Researcher: Start with the surface itself. The target is a bacterial holo-[acyl-carrier-protein] synthase, and the binder is a nanobody. What does the binder cover? Here are the two sequences, each numbered sequentially along its chain.

Target: MKVGTDIIQIDRIEKLIDRYGDTFKQRYLSKEEIAAAKKVETLAGYWAAKEAIAKAFGCGIGAQLAFHDIMIAKDSRGAPYFTLSDEALKTYTIHSASISISHDGGFAIAVAAIDFEAA

Starting binder: QVQLVESGGGLVQAGGSLRLSCAASGRTFSIQIMGWFRQAPGKEREFVAAIPWSGGSTYYADSVKGRFTISRDNAKNTVYLQMNSLKPEDTAVYYCAASRFFSSTNVIEPYDYWGQGTQVTVSS

Predicted structure:
Amino acid sequence: MKVGTDIIQIDRIEKLIDRYGDTFKQRYLSKEEIAAAKKVETLAGYWAAKEAIAKAFGCGIGAQLAFHDIMIAKDSRGAPYFTLSDEALKTYTIHSASISISHDGGFAIAVAAIDFEAA
Amino acid sequence: QVQLVESGGGLVQAGGSLRLSCAASGRTFSIQIMGWFRQAPGKEREFVAAIPWSGGSTYYADSVKGRFTISRDNAKNTVYLQMNSLKPEDTAVYYCAASRFFSSTNVIEPYDYWGQGTQVTVSS
């Protein structure tokens, strides 16, 4: 099992949105994710979650796994889950995965736990 | 993107058995979980069973535990539901479902692909 984590200041995300608007959101989110993310805390949480997932893959966000290779969704209780682009699914074999997103005190934090092997 | 086709439904006497199949086609590499749901007349669709595509634990509704078994054949992109000791209350349309999302905590909600359903009728 590999674990990735990320923490981000919510007001950093808020300032980027204030300055660049939807151009900033589109840098790291799909249209579906933008429509679902109504609050700045959620927008910051999605950034942290994608960073955490990429860290669990061992590469971080970059040429091997970009922000748009990862899509976050939430169930009816607000618990997050994710999928990957077709290219990433062809490249990586995942047995199981879980993510958690939290925010408090002006920060958003995410944790990703990914098993690449059967237990 | 993913098409699901159920088969194996039919009429069976109480105490009997049926095996349902669900064949997946299209972008099958994107499937992370497959499951079975059922809907009896006048009732809401309910969860029956789920199996992670790459392995891991199977999941069952309490009403079917010990009688139904979900299994998969990845080479054929097919999921099975073995239904034993069938009861009249198992009468329903059975739907196959699949999800492209990774989720370890909710096996009931994240399904975004659905089959057309197959009728199972259990007579007394």
């Amino acid at each position: 099992m590999k674990v990735g984590t990320d923490i981000i200041q919510i007001d950093r995300i808020e300032k980027l949105i204030d300055r660049y608007g939807d151009t900033f959101k589109q840098r790291y989110l799909s249209k579906e994710e933008i429509a679902a993310a109504k609050k700045v805390e959620t927008l910051a949480g999605y950034w942290a979650a994608k960073e955490a997932i990429a860290k669990a893959f061992g590469c971080g966000i970059g040429a091997q796994l970009a922000f748009h290779d990862i899509m976050i969704a939430k169930d009816s209780r607000g618990a997050p889950y994710f999928t990957l682009s077709d290219e990433a699914l062809k490249t990586y074999t995942i047995h199981s995965a879980s993510i958690s997103i939290s925010h408090d005190g002006g920060f958003a934090i995410a944790v990703a736990a990914i098993d690449f092997e059967a237990a | 993107q993913v098409q699901l086709v159920e088969s194996g439904g039919g009429l069976v006497q109480a105490g009997g058995s049926l095996r349902l199949s669900c064949a997946a086609s299209g972008r099958t590499f994107s499937i992370q979980i497959m499951g079975w749901f059922r809907q009896a007349p006048g009732k809401e669709r309910e969860f029956v069973a789920a199996i992670p595509w790459s392995g891991g634990s199977t999941y069952y509704a309490d009403s079917v535990k010990g009688r139904f078994t979900i299994s998969r054949d990845n080479a054929k992109n097919t999921v099975y539901l073995q239904m034993n000791s069938l009861k009249p209350e198992d009468t329903a349309v059975y739907y196959c479902a699949a999800s492209r999302f990774f989720s370890s905590t909710n096996v009931i909600e994240p399904y975004d692909y659905w089959g057309q359903g197959t009728q199972v009728t259990v007579s007394s």

Modeller: It covers a patch built from a helix, neighbouring strands and the loops between them. The target's Phe82, Leu84, Leu89, Ile94 and Ala97 offer a greasy surface, while its Asp75 and Asp86 add negative charge. The binder's CDR3 does most of the work: Phe102 sits on that greasy surface, Phe101 lies against Tyr81, Phe82 and Thr83, and Glu109 hydrogen-bonds to Ser76 despite having Asp75, a like charge, close by. From CDR1, Arg27 forms a salt bridge with Asp86, and Phe29 packs against Asp86 and Lys90. In CDR2, Ser54 bonds to His95. All of this is modelled: the structures are computed, and so is the direction of every change in binding, with no measurement behind either.

Researcher: Take CDR2 first, with serine 54 to aspartate and glycine 55 to alanine. What happens?

Modeller: In the reference, Ser54 hydrogen-bonds to the target's His95 through its backbone, and its side chain bonds to the backbone of His95. Gly55 only grazes that histidine. The pair is computed to be strongly unfavorable, so the reference stays. The model finds no reliable placement for this variant, leaving no new contacts to read. One possible reason is that aspartate brings negative charge towards the target's Glu117.

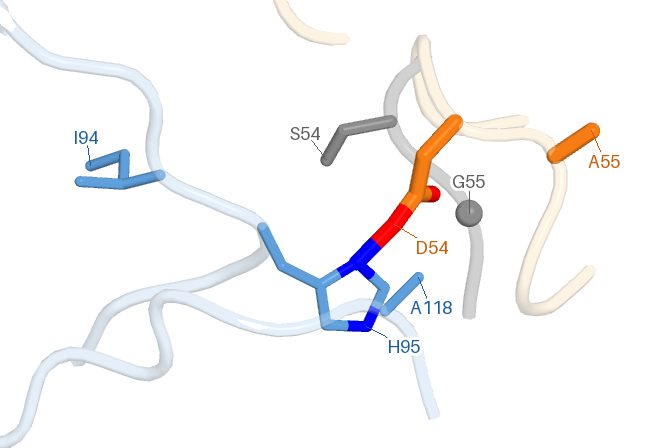
Serine 54 to aspartate and glycine 55 to alanine, old side chains gray and new ones orange, beside the target's Ile94, His95 and Ala118 in blue. In every panel, a dashed line is a polar contact in that particular model; only those that persist from model to model count as bonds in the text.

Researcher: And serine 54 to arginine, glycine 55 to serine, and isoleucine 108 to glutamate in CDR3?

Modeller: Ser54 and Gly55 have the His95 contacts just described; Ile108 has no steady contact with the target. Computed binding goes up, and this variant becomes the reference with all three replacements. Arg54 keeps the backbone hydrogen bond to His95 but loses the side-chain one, Ser55 now packs against His95, and Glu108 still touches nothing steadily. The fuller contact from Ser55 may help, though the three replacements are not separated.

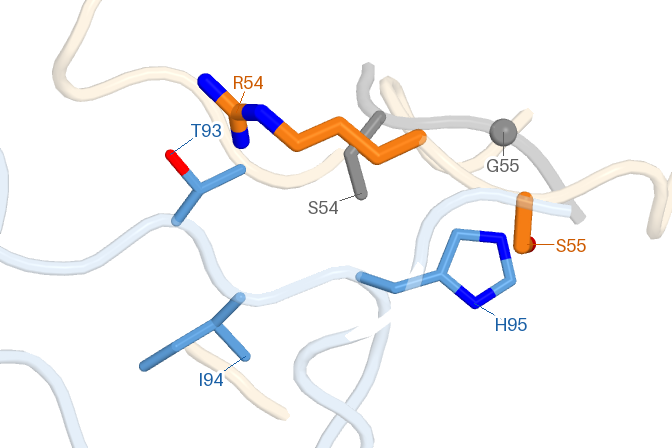
Serine 54 to arginine and glycine 55 to serine, near the target's Thr93, Ile94 and His95.

Researcher: Now CDR1: arginine 27 to asparagine with phenylalanine 29 to tryptophan?

Modeller: Arg27 holds the salt bridge with the target's Asp86, and Phe29 packs on Asp86, Leu89 and Lys90. This variant ranks far lower in the predictions, and the reference is unchanged. Its position on the target cannot be modelled with confidence. Asparagine has no charge to pair with Asp86, which probably matters; the tryptophan's share is unknown.

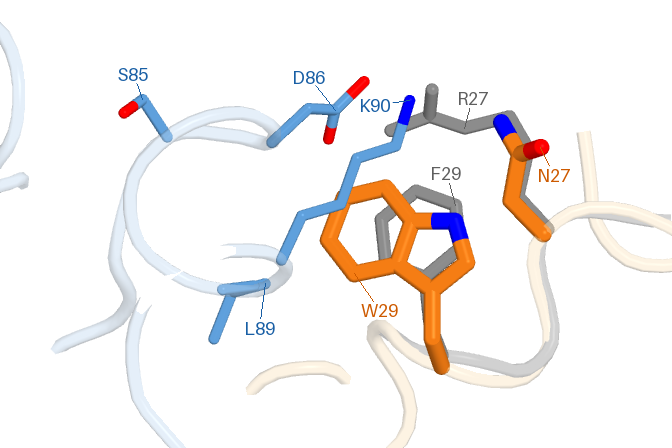
Arginine 27 to asparagine and phenylalanine 29 to tryptophan, the variant laid onto the earlier design's pose, with the target's Ser85, Asp86, Leu89 and Lys90.

Researcher: What about phenylalanine 29 to tyrosine together with phenylalanine 101 to asparagine?

Modeller: Phe29 has the contacts just given, and Phe101 packs on the target's Met71, Tyr81, Phe82 and Thr83. The double replacement is predicted to weaken binding greatly, so it is dropped. Again the pose is too uncertain to interpret. Asparagine is small and polar where the reference has a large aromatic ring, a likely source of trouble.

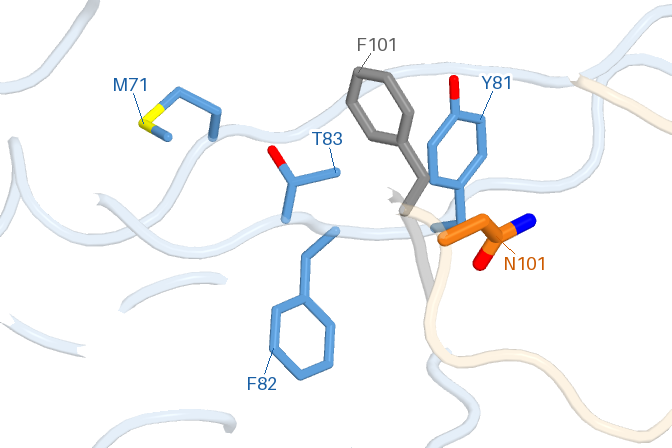
Phenylalanine 101 to asparagine, by the target's Met71, Tyr81, Phe82 and Thr83.

Researcher: Suppose serine 30 becomes glycine and arginine 100 becomes lysine, which keeps the charge?

Modeller: Ser30 merely brushes the target's Leu89. Arg100 makes a backbone hydrogen bond to Thr83 and packs on it. Computed binding goes down, plainly but not drastically, and the reference holds. Lys100 keeps the backbone bond, gains a salt bridge with Asp86 and packs on Leu89, while Arg54 gains a salt bridge with Glu117. Gly30 still only brushes Leu89. These contacts look richer, so they do not explain the drop.

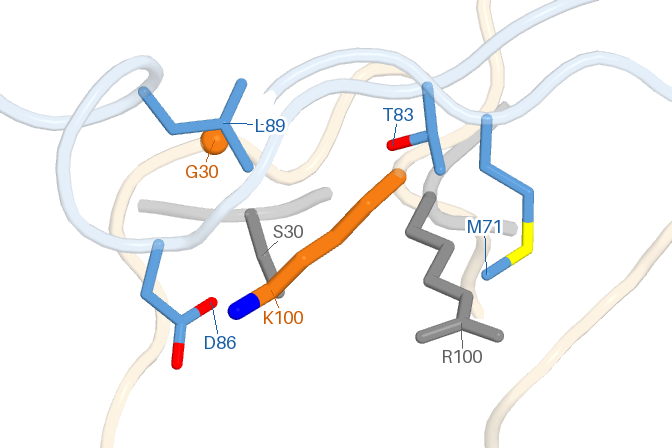
Arginine 100 to lysine and serine 30 to glycine, with the target's Met71, Thr83, Asp86 and Leu89.

Researcher: Then arginine 54 to threonine and phenylalanine 101 to leucine?

Modeller: Arg54 contributes its backbone hydrogen bond to His95; Phe101 packs on Met71, Tyr81, Phe82 and Thr83. The variant is computed to be highly unfavorable, and the reference remains. No dependable pose emerges. Leucine is greasy but has no aromatic ring, so greasiness alone may not suffice at 101, although the change at 54 could contribute.

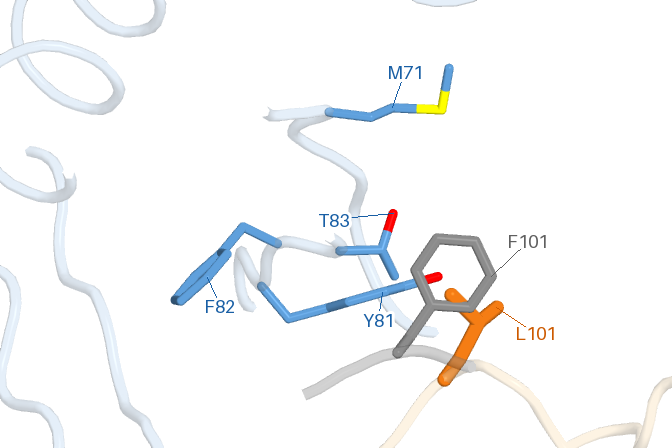
Phenylalanine 101 to leucine, facing the target's Met71, Tyr81, Phe82 and Thr83.

Researcher: Further along CDR3, how do serine 104 to histidine and asparagine 106 to aspartate fare?

Modeller: Ser104 lightly touches the target's Ala97 and Ser98, and Asn106 hydrogen-bonds to Asp75. Together the replacements are predicted to strengthen binding, and both enter the reference. His104 now hydrogen-bonds to Asp75 and packs on Asp75, Ala79 and Tyr81. Asp106 gives up its bond to Asp75 and lies lightly against Arg77, while Phe102 no longer packs on Thr83. An acid near Arg77 is a reasonable charge match, but either replacement could be responsible.

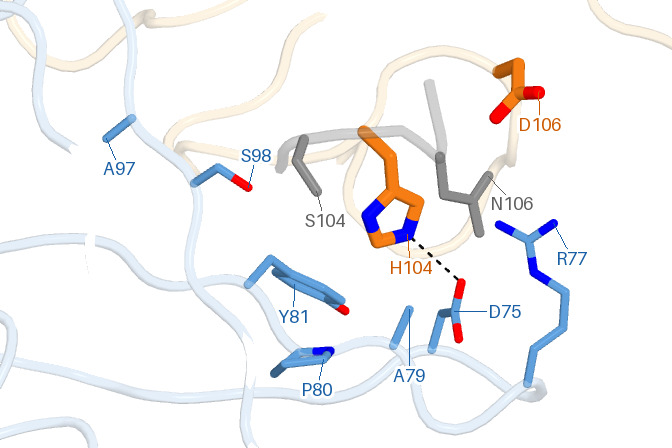
Serine 104 to histidine and asparagine 106 to aspartate, among the target's Asp75, Arg77, Ala79, Pro80, Tyr81, Ala97 and Ser98.

Researcher: What if histidine 104 goes back to serine, with aspartate 112 to asparagine?

Modeller: His104 has the Asp75, Ala79 and Tyr81 contacts just described, and Asp112 has no steady contact. This variant ranks higher still by computation and becomes the reference, with Asp106 retained. Ser104 just grazes Asp75, and Asn112 remains out of contact. Elsewhere, Arg100's side chain gains hydrogen bonds to Thr83 and to the backbone of Leu84, plus a salt bridge with Asp86. Those gains may account for the rise, though how the replacements bring them about is unclear.

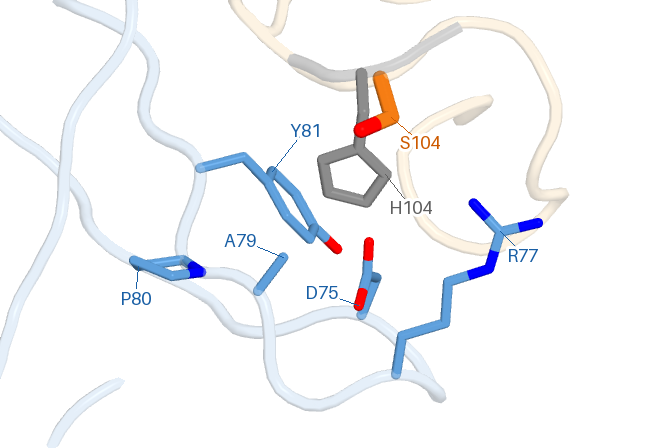
Histidine 104 to serine, near the target's Asp75, Arg77, Ala79, Pro80 and Tyr81.

Researcher: Next, serine 30 to phenylalanine and glutamate 109 to alanine?

Modeller: Ser30 barely meets Leu89. Glu109 packs on the target's Asp75 and Ser76, and its side chain hydrogen-bonds to both the side chain and backbone of Ser76. Computed binding goes down sharply, so neither replacement is kept. Phe30 packs on Asp86 and Phe29 gains Leu89, but Ala109 hardly touches Tyr81. Ser103 loses Tyr81, Val107 loses Asp75, and Asp106 moves against the like-charged Asp75. Alanine cannot make glutamate's side-chain hydrogen bonds, a probable part of the loss.

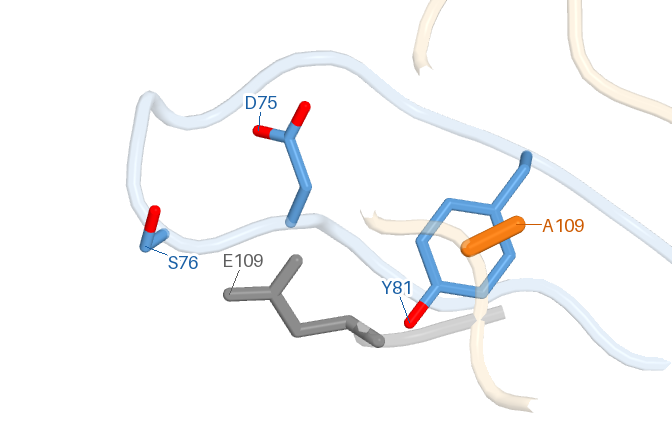
Glutamate 109 to alanine, with the target's Asp75, Ser76 and Tyr81.

Researcher: How about arginine 100 to proline and phenylalanine 101 to glutamine?

Modeller: Arg100 now has its full set of contacts with Thr83, Leu84 and Asp86, and Phe101 packs on Tyr81, Phe82 and Thr83. The pair is predicted to weaken binding severely; the reference stands. The binder moves to a different place, where Pro100 scarcely touches the target's own Arg27 and Gln101 packs on the target's Gly62. Proline has no charge for Asp86, and glutamine has no aromatic ring, so both may contribute.

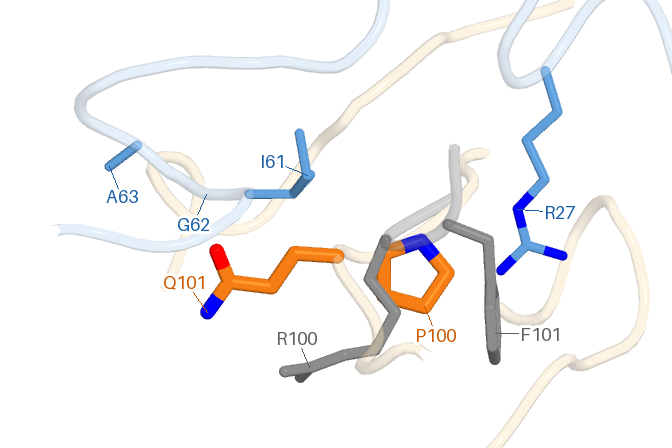
Arginine 100 to proline and phenylalanine 101 to glutamine, the old binder laid onto the new pose, with the target's Arg27, Ile61, Gly62 and Ala63.

Researcher: And a triple: arginine 27 to isoleucine, serine 103 to valine, proline 110 to tryptophan?

Modeller: Arg27 pairs with Asp86, while Ser103 and Pro110 both pack on Tyr81. The triple ranks much lower in the computation and is set aside. Ile27 has no steady contact, Val103 keeps Tyr81, and Trp110 packs on Asp75 and Tyr81 with a hydrogen bond to Asp75. Arg100 loses its side-chain bond to Thr83. The missing charge pair with Asp86 probably outweighs what tryptophan adds.

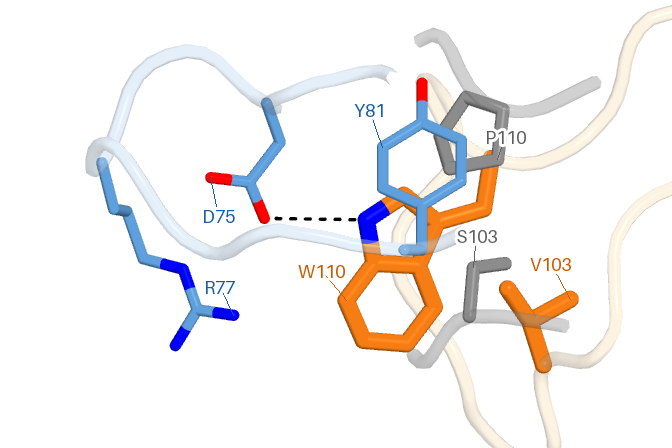
Proline 110 to tryptophan and serine 103 to valine, by the target's Asp75, Arg77 and Tyr81.

Researcher: Consider phenylalanine 29 to glutamine, arginine 54 to glutamine and serine 55 to asparagine.

Modeller: Phe29 packs on Asp86 and Lys90. Arg54 lightly touches Thr93, Ile94, His95 and Glu117, and Ser55 touches His95. The combination is computed to be very unfavorable, leaving the reference as it is. Gln54 packs on Ile94 and His95, and Asn55 on His95, yet Gln29 barely reaches Lys90. Losing the aromatic ring at 29 is a plausible cause, since the CDR2 contacts grow.

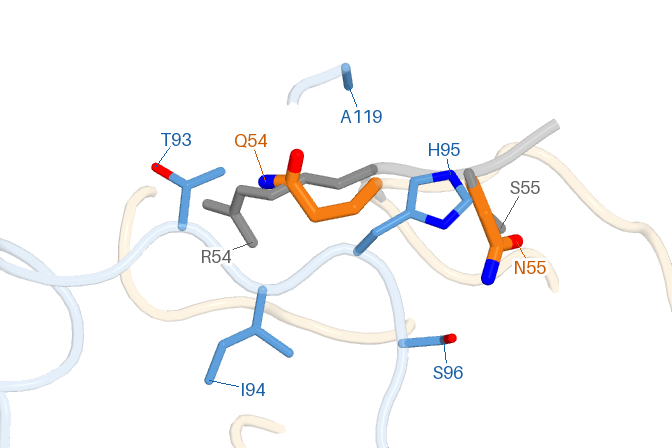
Arginine 54 to glutamine and serine 55 to asparagine, near the target's Thr93, Ile94, His95, Ser96 and Ala119.

Researcher: What if phenylalanines 29 and 101 both become tyrosine?

Modeller: Their contacts are those of the reference: Asp86 and Lys90 for Phe29; Tyr81, Phe82 and Thr83 for Phe101. Predicted binding is essentially level, so the reference is kept. Both tyrosines retain the packing, Tyr29 adds a hydrogen bond to Asp86, and Arg54 packs on Thr93. Keeping an aromatic ring at each position likely explains the small effect.

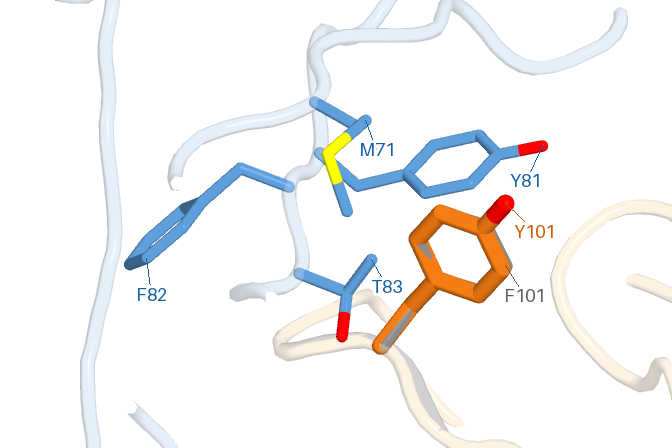
Phenylalanine 101 to tyrosine, against the target's Met71, Tyr81, Phe82 and Thr83.

Researcher: Glutamine 32 to arginine and proline 52 to arginine?

Modeller: Gln32 grazes the target's Leu89 and Ile94; Pro52 has no steady contact. Adding these two arginines is predicted to weaken binding heavily, and they are not carried forward. Arg32 still grazes Leu89 but no longer Ile94, and Arg52 touches nothing steadily. So small a change in contacts does not explain so large a drop.

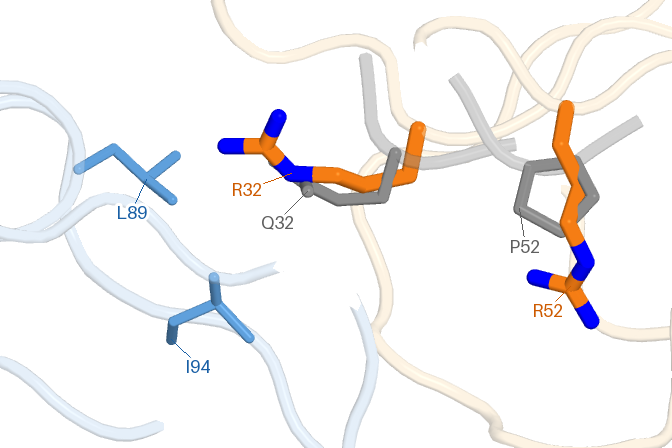
Glutamine 32 to arginine and proline 52 to arginine, with the target's Leu89 and Ile94.

Researcher: Back in CDR3, phenylalanine 101 to histidine and serine 103 to arginine?

Modeller: Phe101 packs on Tyr81, Phe82 and Thr83, and Ser103 on Tyr81. Computed binding goes down by a large margin; the reference survives. The variant has no trustworthy pose. Histidine is aromatic but smaller and more polar than phenylalanine, and arginine is far bulkier than serine, so either could be at fault.

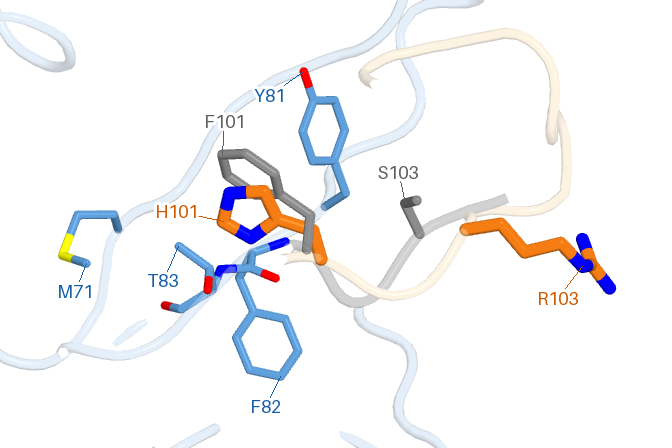
Phenylalanine 101 to histidine and serine 103 to arginine, the variant laid onto the earlier design's pose, with the target's Met71, Tyr81, Phe82 and Thr83.

Researcher: And purely greasy side chains: phenylalanine 29 to leucine, phenylalanine 101 to isoleucine, serine 103 to isoleucine?

Modeller: The old residues have the same contacts as before, with Asp86 and Lys90 under Phe29. The triple is computed to be markedly unfavorable, and the reference does not change. Leu29 packs on Leu89, Ile101 keeps only Tyr81, and Ile103 just brushes Ala97. Phe102 gains Thr83 and Ser96 but loses its backbone hydrogen bond with Phe82, Arg100 loses both bonds to Thr83, and Arg54 gains Thr93. The loss of two aromatic rings may underlie this.

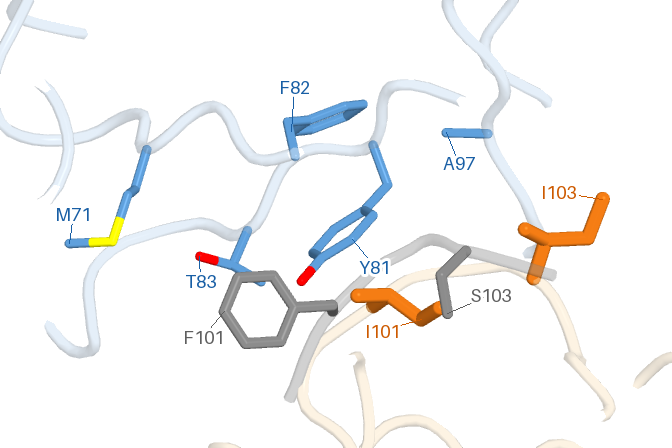
Phenylalanine 101 to isoleucine and serine 103 to isoleucine, near the target's Met71, Tyr81, Phe82, Thr83 and Ala97.

Researcher: Which design is best overall, and what does this target want from a binder?

Modeller: The best is the variant with serine restored at 104 and asparagine at 112. Relative to the start it carries Arg54, Ser55, Asp106, Glu108 and Asn112, and it ranks far higher in the predictions.

Final binder: QVQLVESGGGLVQAGGSLRLSCAASGRTFSIQIMGWFRQAPGKEREFVAAIPWRSGSTYYADSVKGRFTISRDNAKNTVYLQMNSLKPEDTAVYYCAASRFFSSTDVEEPYNYWGQGTQVTVSS

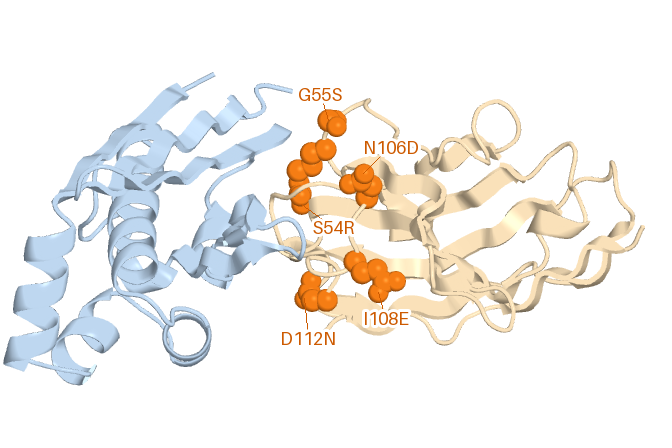
The whole final complex, target pale blue and binder pale orange, with the side chains that differ from the start as orange spheres.

Modeller: The predictions favor a large aromatic side chain at 101, against Tyr81, Phe82 and Thr83. Phenylalanine and tyrosine serve about equally; asparagine, leucine, glutamine, histidine and isoleucine all appear in variants that rank far lower, though always with other replacements. Position 29 also seems to favor phenylalanine or tyrosine, with less certainty. Phe102, never replaced here, fills the greasy surface around Leu84, Leu89, Ile94 and Ala97.

Charge matters next. Arginine at 27 and 100 suits Asp86, and losing the charge at either accompanies a large predicted drop. Lysine at 100 also ranks lower, alongside a change at 30. Glutamate at 109 suits Ser76, and aspartate at 106 forms a modelled salt bridge with Arg77 in the final design. In CDR2, arginine 54 with serine 55 is the favored pair, and aspartate 54 with alanine 55 is best avoided.

Keep 103 small: valine, arginine and isoleucine there all come with large predicted losses, none isolated. Avoid extra arginines at 32 and 52 as a pair, too. Finally, more contacts do not guarantee a higher rank, as lysine 100 and tryptophan 110 show in their variants.